Student: The target is an HTH arsR-type domain-containing protein from unclassified Chloroflexota: MNGYRWLAKRMKALGHPVRLEIVEVLATEGESCVCHLEARLGLRQANISQHLSRLREAGLVTDRREGLNVYYSLADEHVPSLLAEGRRGMPRGMAPARRRTKGACPCPRCAHEARKARVTPLRIASQDGMH

The starting antibody Fv, numbered sequentially along each chain, is: VH: QVQLQQSGTELVMPGASVKMSCKASGYTFTFYIMHWVKQRPGQGLEWIGSIYALLDVTSHNEKFKGKATLTVDESSSTAYMQLSSLTSEDSAVYFCSRSTVRDFVLDYWGQGTSVTVSS VL: DIVLTQSPAILSVSPGERVSFSCRASQNVGSVLHWYQQRTNESPRLIIKYASTLLSGIPSRFSGSGSGTDFTLSINSVESEDIADYYCQQNVSLSWTFGGGTKLELK

A model of the two together, with the target as the first chain:
């Protein structure tokens, strides 16, 4: 695979709002199962799984298996840089819409968060951190 | 060579504030998350919070919200933590440590900053 | 918060002996548990990540095992340089916690 074919594959995979949000969650919250991403993004698991497959095929995320659970993480430190540079042009105050799921997932992260969590708008963490 | 160089020992009065620094070198500062960890004498480790300069994200242990304020200066590759309204419970060694965005483990640590709040 | 309970508080062993450190989590953390070594007057040092993955540069006499709630760090032949405090840490939750530590002493 030549260098521009490799790069184009990665850039195409990032060219979707859901996949950009997945990258942001992985970069700020760490490895995540599909259920965790569903809770953060408010999308069905099948939709999240399809987007993760596209990200993995492009080499932007990797996975590990632990029992019946699959956890996704970023492939390297350069992946969030693509998101950050693209965000530099965003109008001040613009943020992705927050969503939540009503489902539950037995993984440790989702079970722990379900006990603590109530309805909370999903925020770009930079706005929360700046205040 | 990854290095995290922390500012020196602080002796402070109760009710005051202190701001300590953690200067990073040997890596691209914005690609990693900076964490702060408290260790009181003879006691274990306690996570305070983190700051990810690249995405401008700050997170806190709920116990330290209002106590610790985390900032960065990207141009100098330096992270800062300010502790406010100091009490004797804040007397401790404070470490900075970085994590990767892949696995979020604390792979390199500063030497620690000792803070003593006089009684 | 997820509480990590380390036992015992102090381990006293002779050089060359095998030693095991216990860490018990109050909730299932999967394999998201890490081990740190801290020698006297030094910073903590990451030695094992994800329960069992040994970091580069850490002697092979160190190993880790476990998943869920029960975790073990082992040294199969203790050397004098291993005298330190050992901490487990989880980051399954967004509010990270450490165990209380186990002090390793030589007799």
């Amino acid at each position: 695979m030549n260098g521009y074919r490799w790069l184009a594959k990665r850039m195409k995979a990032l060219g979707h709002p859901v996949r950009l949000e997945i990258v942001e969650v992985l970069a700020t919250e760490g490895e995540s199962c599909v259920c965790h991403l569903e809770a953060r993004l408010g999308l069905r698991q099948a939709n999240i799984s399809q987007h993760l497959s596209r990200l993995r095929e492009a080499g932007l995320v990797t996975d590990r298996r632990e029992g019946l659970n699959v956890y996704y993480s970023l492939a390297d430190e350069h992946v969030p840089s693509l998101l950050a540079e693209g965000r530099r042009g965003m109008p001040r105050g613009m943020a992705p819409a927050r969503r939540r799921t009503k489902g539950a997932c037995p993984c440790p992260r989702c079970a722990h968060e379900a006990r603590k969590a109530r309805v909370t708008p999903l925020r770009i963490a930079s706005q929360d951190g700046m205040h | 060579q990854v290095q995290l160089q922390q500012s020196g020992t602080e002796l402070v009065m109760p009710g005051a504030s202190v701001k300590m620094s953690c200067k990073a070198s040997g890596y691209t500062f914005t690609f990693y998350i900076m964490h702060w960890v408290k260790q009181r004498p003879g006691q274990g480790l306690e996570w305070i919070g983190s700051i990810y300069a690249l995405l401008d994200v700050t997170s806190h242990n709920e116990k330290f919200k209002g106590k610790a304020t985390l900032t960065v200066d990207e141009s100098s590759s330096t992270a800062y933590m300010q502790l406010s309204s100091l009490t004797s419970e804040d007397s401790a060694v404070y470490f900075c440590s970085r994590s990767t965005v892949r696995d979020f483990v604390l792979d390199y640590w500063g030497q620690g900053t000792s803070v003593t709040v006089s009684s | 918060d997820i509480v990590l309970t380390q036992s015992p508080a102090i381990l006293s062993v002779s050089p060359g002996e095998r030693v095991s450190f216990s860490c018990r989590a109050s909730q299932n953390v999967g394999s998201v548990l890490h081990w740190y070594q801290q020698r006297t007057n030094e910073s903590p040092r990451l030695i094992i990540k994800y329960a069992s993955t040994l970091l580069s540069g850490i002697p092979s006499r160190f190993s880790g095992s476990g998943s869920g709630t029960d975790f073990t760090l082992s040294i199969n032949s203790v050397e004098s340089e291993d005298i330190a405090d050992y901490y487990c840490q989880q980051n399954v939750s967004l509010s990270w916690t450490f165990g209380g530590g186990t002090k390793l002493e030589l007799k």

Where do they meet?

Tutor: All structures and binding changes here are computed, not measured. I'll mark binder residues VH or VL; the rest are the target's. VH covers Ala27 to Gly30 and much of Leu74 to Ala84. VL reaches Glu29, Arg64, Glu66 and the helical stretch from Pro108 to Arg115. Each round alters the parent, the best design so far.

Student: I'm worried VH Phe31→Asn with VL Val32→Asn might wreck binding. Should I be?

Tutor: Yes, binding is predicted to worsen sharply. VH Phe31, in CDR-H1, rests against Glu77 and His78, while VL Val32 grazes Glu31 and Arg64. Losing nonpolar surface may hurt, but the variant can't be placed reliably.

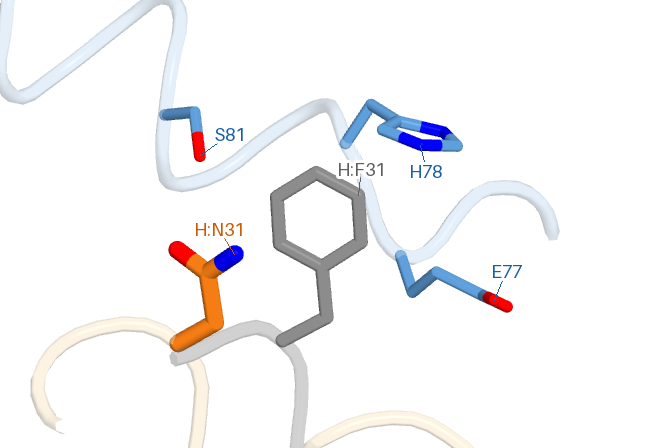
VH Phe31→Asn beside Glu77, His78 and Ser81, with the old side chain gray, the new orange and target residues blue. These views use one predicted model apiece and draw its polar contacts as dashes; the text goes by what most predictions agree on, which may be fewer bonds.

Student: What is the net effect of VL Ser31→Ala, Tyr50→Asp and Asn91→Phe?

Tutor: A large predicted loss. In the parent, VL Ser31 hydrogen-bonds to Glu66, VL Tyr50 lies against Arg64 and VL Asn91 brushes Arg109. Alanine lacks the hydroxyl and aspartate the ring, though without a dependable pose the cause stays open.

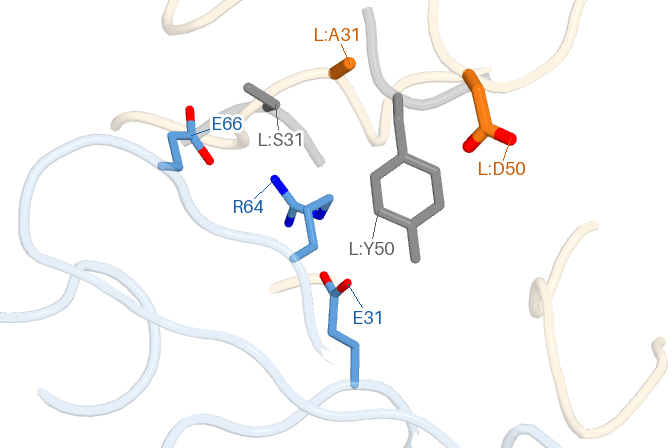
VL Ser31→Ala and Tyr50→Asp near Glu31, Arg64 and Glu66.

Student: True or false: VH Leu54→Glu with VL Gly30→Glu weakens binding.

Tutor: True, it's predicted to be much weaker. VH Leu54 covers Pro80, Ser81 and Ala84, and VL Gly30 skims Glu66 and Pro108. Carboxylates plausibly suit neither a largely nonpolar patch nor an acidic neighbour, but the new arrangement is uncertain.

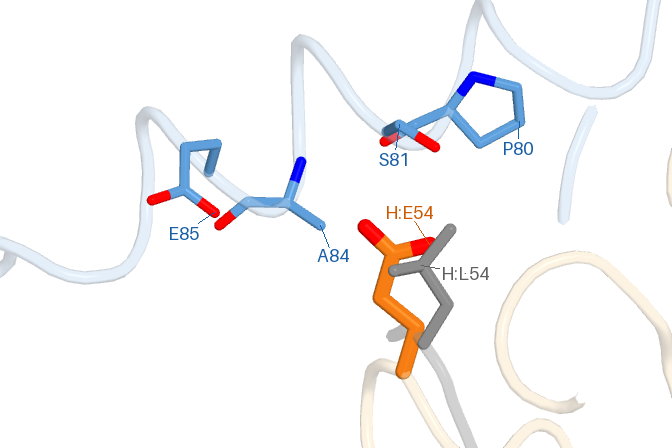
VH Leu54→Glu laid onto the parent's pose, by Pro80, Ser81, Ala84 and Glu85.

Student: Do VH Phe31→Leu, Val57→Ser and Thr58→Ile improve binding?

Tutor: Yes, in the prediction, and this becomes the parent. VH Leu31 keeps Glu77 but lets go of His78, VH Ser57 still meets Thr28, and VH position 58 has no lasting contact either way. These contacts don't explain the gain.

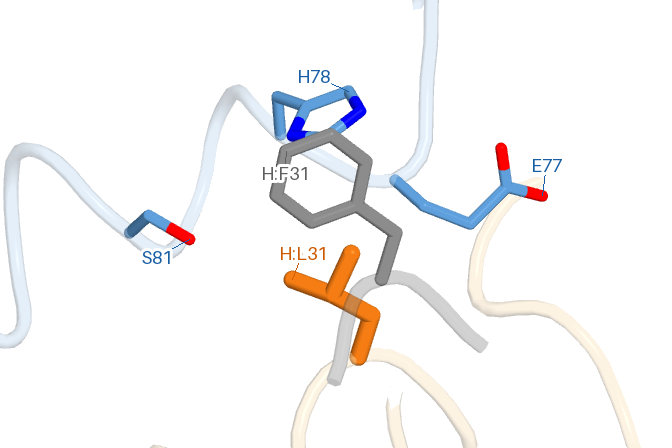
VH Phe31→Leu beside Glu77, His78 and Ser81.

Student: Would I regret ordering VH Leu31→Trp and Leu54→Tyr with VL Leu94→Gln?

Tutor: Probably; predicted binding gets far worse. The VH leucines contact Glu77 and the Pro80 patch, and VL Leu94 meets Glu29. Bigger rings may crowd the interface, though no trustworthy pose shows it.

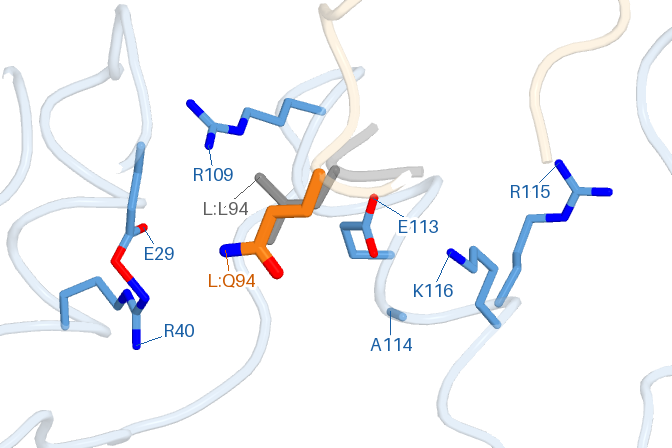
VL Leu94→Gln with Glu29, Arg109 and Glu113.

Student: Classify VH Ile58→Thr with Thr100→Asp: affinity-enhancing, affinity-reducing or neutral?

Tutor: Strongly affinity-reducing, as modelled. VH Ile58 has no regular partner, but VH Thr100, in CDR-H3, sits against Glu77. Aspartate could repel that glutamate, although the variant's placement is unresolved.

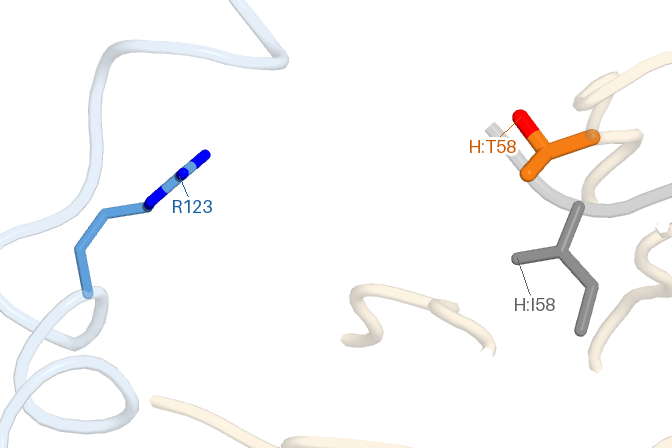
VH Ile58→Thr with Arg123.

Student: Should I worry about VH Phe104→Ser?

Tutor: Yes, binding is predicted to worsen. This CDR-H3 ring lies across Ala27, Thr28, Glu29 and Gly30. Serine holds none of them, presumably being too short, and a new contact between VH Leu55 and Thr28 doesn't compensate.

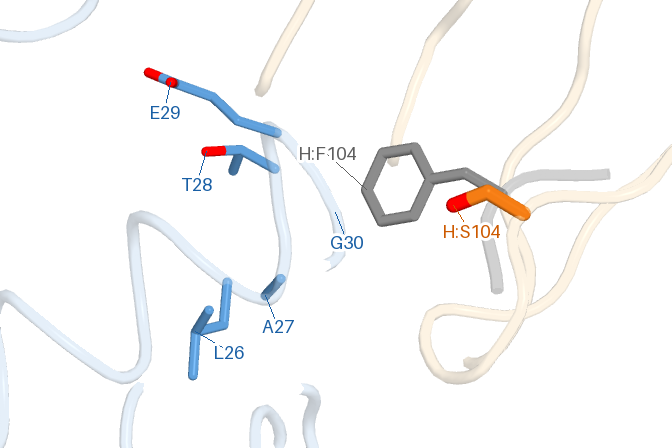
VH Phe104→Ser beside Leu26 through Gly30.

Student: What's the net effect of VH Ser57→Val and Arg102→Lys with VL Ser95→Thr?

Tutor: A net loss in computed binding. VH Lys102 keeps Ala75 and Asp76 but loses arginine's salt bridge to Glu77, a plausible cause. VH Val57 still meets Thr28, and VL Thr95 just reaches Lys116. VH Leu55 and VH Phe104 also shed contacts.

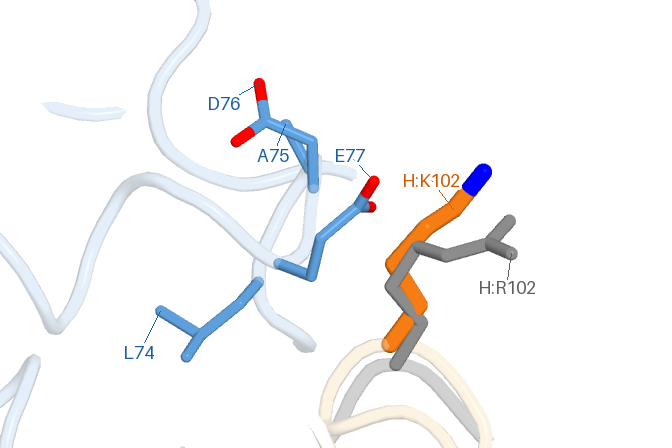
VH Arg102→Lys beside Leu74 through Glu77.

Student: True or false: VH Leu31→Thr, Tyr52→Val and Leu54→Ile make a weaker binder.

Tutor: True, by prediction. The smaller VH Thr31 and VH Val52 only graze Glu77 and Ala27 respectively, while VH Ile54 keeps its patch. VL also loses its hold on Arg64. That loosening may outweigh new contacts with Pro80 and His112.

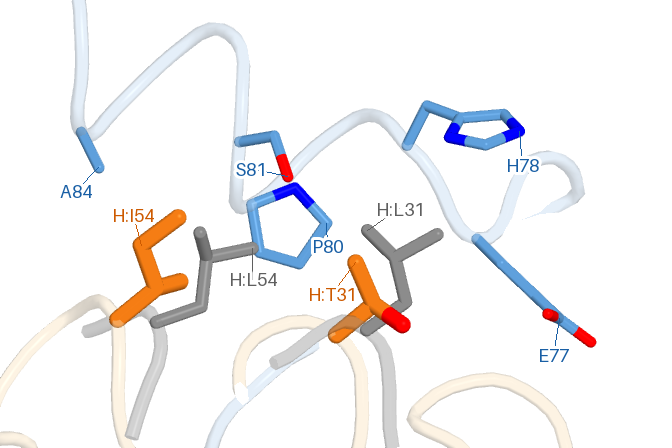
VH Leu54→Ile and Leu31→Thr near Glu77, Pro80, Ser81 and Ala84.

Student: Do VH Ile58→Thr and Phe104→Arg with VL Asn91→Ser improve binding?

Tutor: No, they make modelled binding worse. VH Arg104 hydrogen-bonds to Ala27's backbone and keeps Gly30, but leaves Thr28 and Glu29, so a flat ring may fit better. VL Ser91 loses a faint touch on Arg109, and VH position 58 remains unengaged.

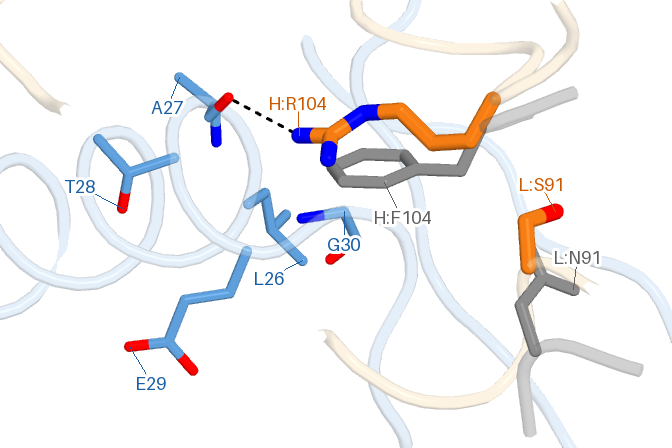
VH Phe104→Arg and VL Asn91→Ser with Leu26 through Gly30.

Student: Is VH Ile33→Trp a swap I'd regret?

Tutor: No, it improves predicted binding and joins the parent. Isoleucine in this CDR-H1 position scarcely reaches Ala27. Tryptophan hydrogen-bonds to that residue's backbone and leans on Thr28. Its broad ring and NH donor apparently outweigh VH Phe104 losing Glu29.

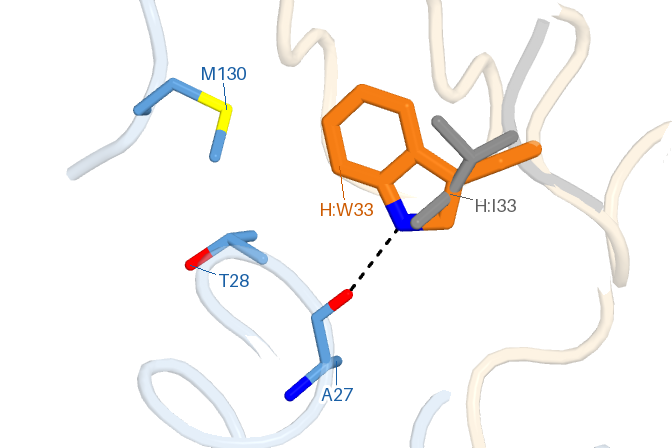
VH Ile33→Trp beside Ala27 and Thr28.

Student: How would you classify VH Tyr52→Phe?

Tutor: Affinity-reducing, as computed. Both rings brush Ala27 and Pro80 from CDR-H2, but phenylalanine misses Thr28, and VH Val101 loses Glu77. The hydroxyl seems useful, though no hydrogen bond to the target explains why.

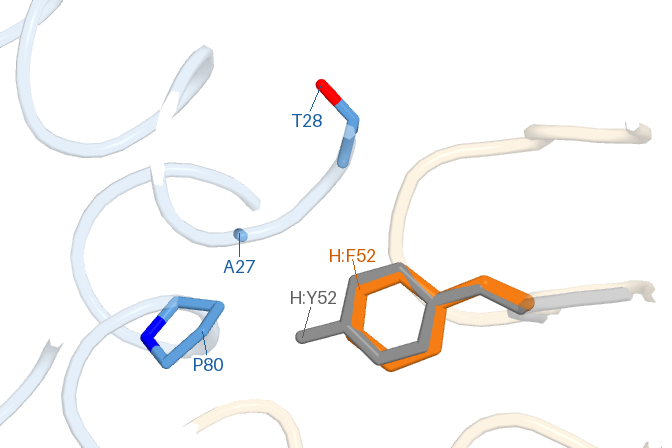
VH Tyr52→Phe near Ala27, Thr28 and Pro80.

Student: Might VH Ser57→Thr with Thr100→Ser wreck binding?

Tutor: No, they're expected to enhance it, and both carry forward. VH Thr57 settles against Thr28, which serine only skims, perhaps through its added methyl. VH Ser100 keeps Glu77, while VL Gln27 loses its hydrogen bond to His112. Neither swap can take sole credit.

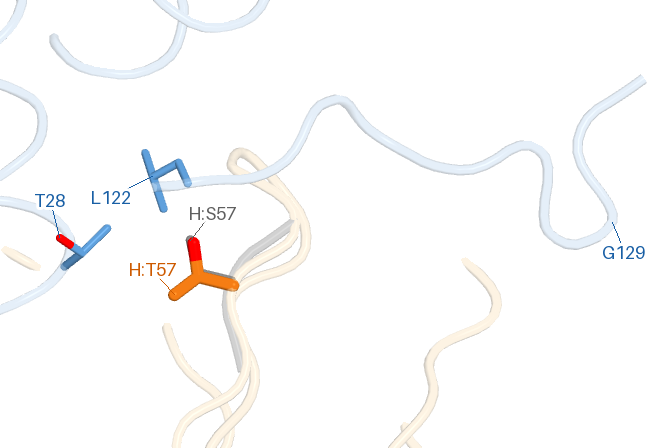
VH Ser57→Thr with Thr28, Leu122 and Gly129.

Student: What's the net effect of VH Tyr32→Asn with VL Val92→Ile and Leu94→Lys?

Tutor: A predicted loss. VH Asn32 gives up Glu77, and VH Ser100 and VH Arg102 stop packing there too. VL Ile92 retains Pro108 and Arg109, but VL Lys94 only grazes Glu29 and Glu113. Uncovering Glu77 may cost more than the contacts gained elsewhere repay.

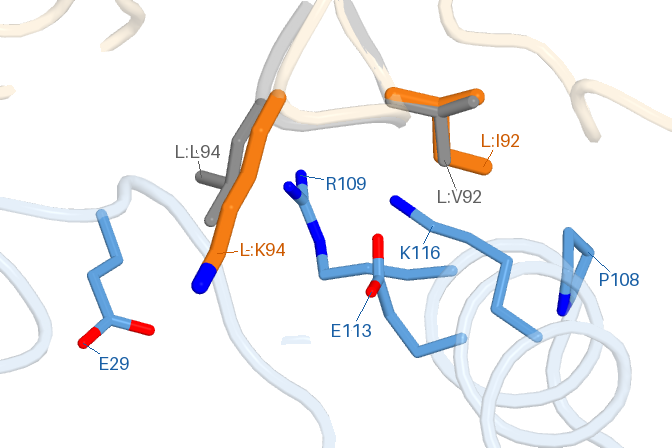
VL Val92→Ile and Leu94→Lys near Glu29, Pro108, Arg109 and Glu113.

Student: True or false: VH Tyr52→Phe weakens the current parent.

Tutor: True, predicted binding drops here too. Tyrosine now rests on Ala27, whereas phenylalanine merely brushes Ala27 and Pro80. The hydroxyl may help position the ring.

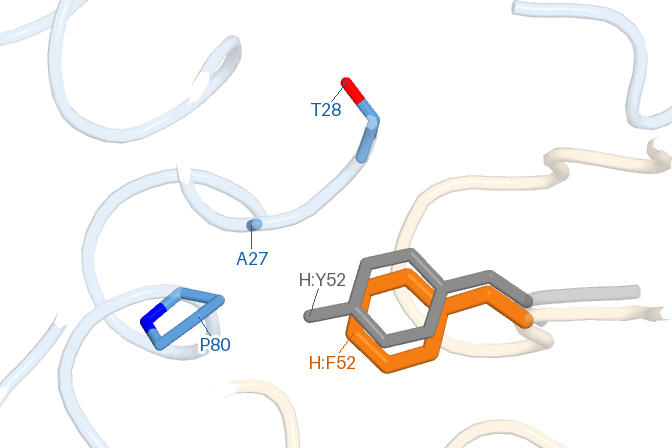
VH Tyr52→Phe beside Ala27, Thr28 and Pro80.

Student: Does VH Leu31→Asp with VL Ser31→Leu and Val92→Phe improve binding?

Tutor: No, it's predicted to be far worse. VH Asp31 trades packing on Glu77 and His78 for a hydrogen bond to Ser81. VL Leu31 keeps the backbone bond to Glu66 but, lacking a hydroxyl, loses the side-chain bonds to Arg64 and Glu66. Extra packing by VL Phe92 on Tyr71 and Arg109 doesn't rescue the combination.

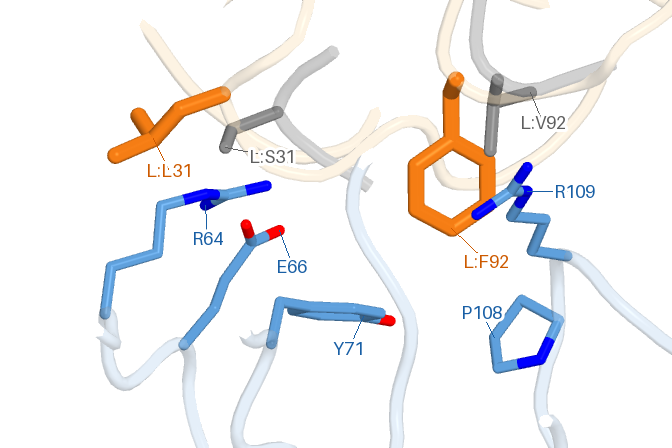
VL Val92→Phe and Ser31→Leu with Arg64, Glu66, Tyr71, Pro108 and Arg109.

Student: Would I regret VH Leu31→Phe, Trp33→Phe and Leu54→Val?

Tutor: Probably; computed binding falls steeply. VH Phe33 has no donor for Ala27's backbone and loses Thr28, the shorter VH Val54 misses Ala84, and VH Tyr52 slips off Ala27. VH Phe31 adds Ser81, so the other swaps look likelier causes.

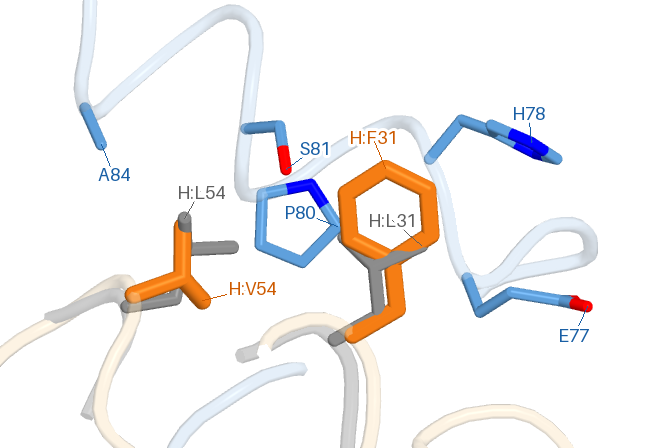
VH Leu31→Phe and Leu54→Val near Glu77, His78, Pro80, Ser81 and Ala84.

Student: Which design comes out best?

Tutor: The parent carrying VH Phe31→Leu, Ile33→Trp, Val57→Thr, Thr58→Ile and Thr100→Ser, with VL unchanged. It is predicted to bind far better than the start, with a confidently modelled interface: VH: QVQLQQSGTELVMPGASVKMSCKASGYTFTLYWMHWVKQRPGQGLEWIGSIYALLDTISHNEKFKGKATLTVDESSSTAYMQLSSLTSEDSAVYFCSRSSVRDFVLDYWGQGTSVTVSS VL: DIVLTQSPAILSVSPGERVSFSCRASQNVGSVLHWYQQRTNESPRLIIKYASTLLSGIPSRFSGSGSGTDFTLSINSVESEDIADYYCQQNVSLSWTFGGGTKLELK

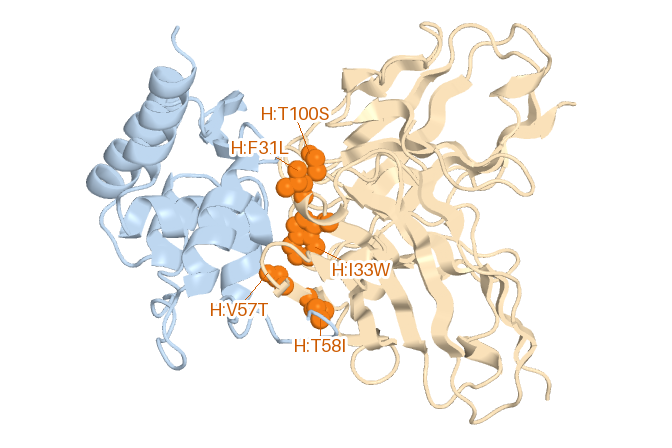
The whole final complex, target pale blue and binder pale orange, with side chains that differ from the start as orange spheres.

Student: So what does this target want from a binder?

Tutor: Along Ala27 to Gly30, the predictions favor aromatics: VH Trp33 bonding to the target's backbone, VH Tyr52 with its hydroxyl, and VH Phe104. Single swaps support each.

The other preferences are less certain because they come from combined swaps. Around Glu77, the predictions favor uncharged packing from VH Leu31, Tyr32 and Ser100, plus a salt bridge from VH Arg102. They also favor VH Thr57 against Thr28, nonpolar VH Leu54 spanning Pro80 to Ala84, and VL Ser31's hydroxyl and VL Tyr50's ring at the strand bearing Arg64 and Glu66.

They disfavor acidic side chains at VH positions 31, 54 and 100, shrinking the aromatics at VH positions 32, 33, 52 and 104, and giving up broad packing for a lone hydrogen bond.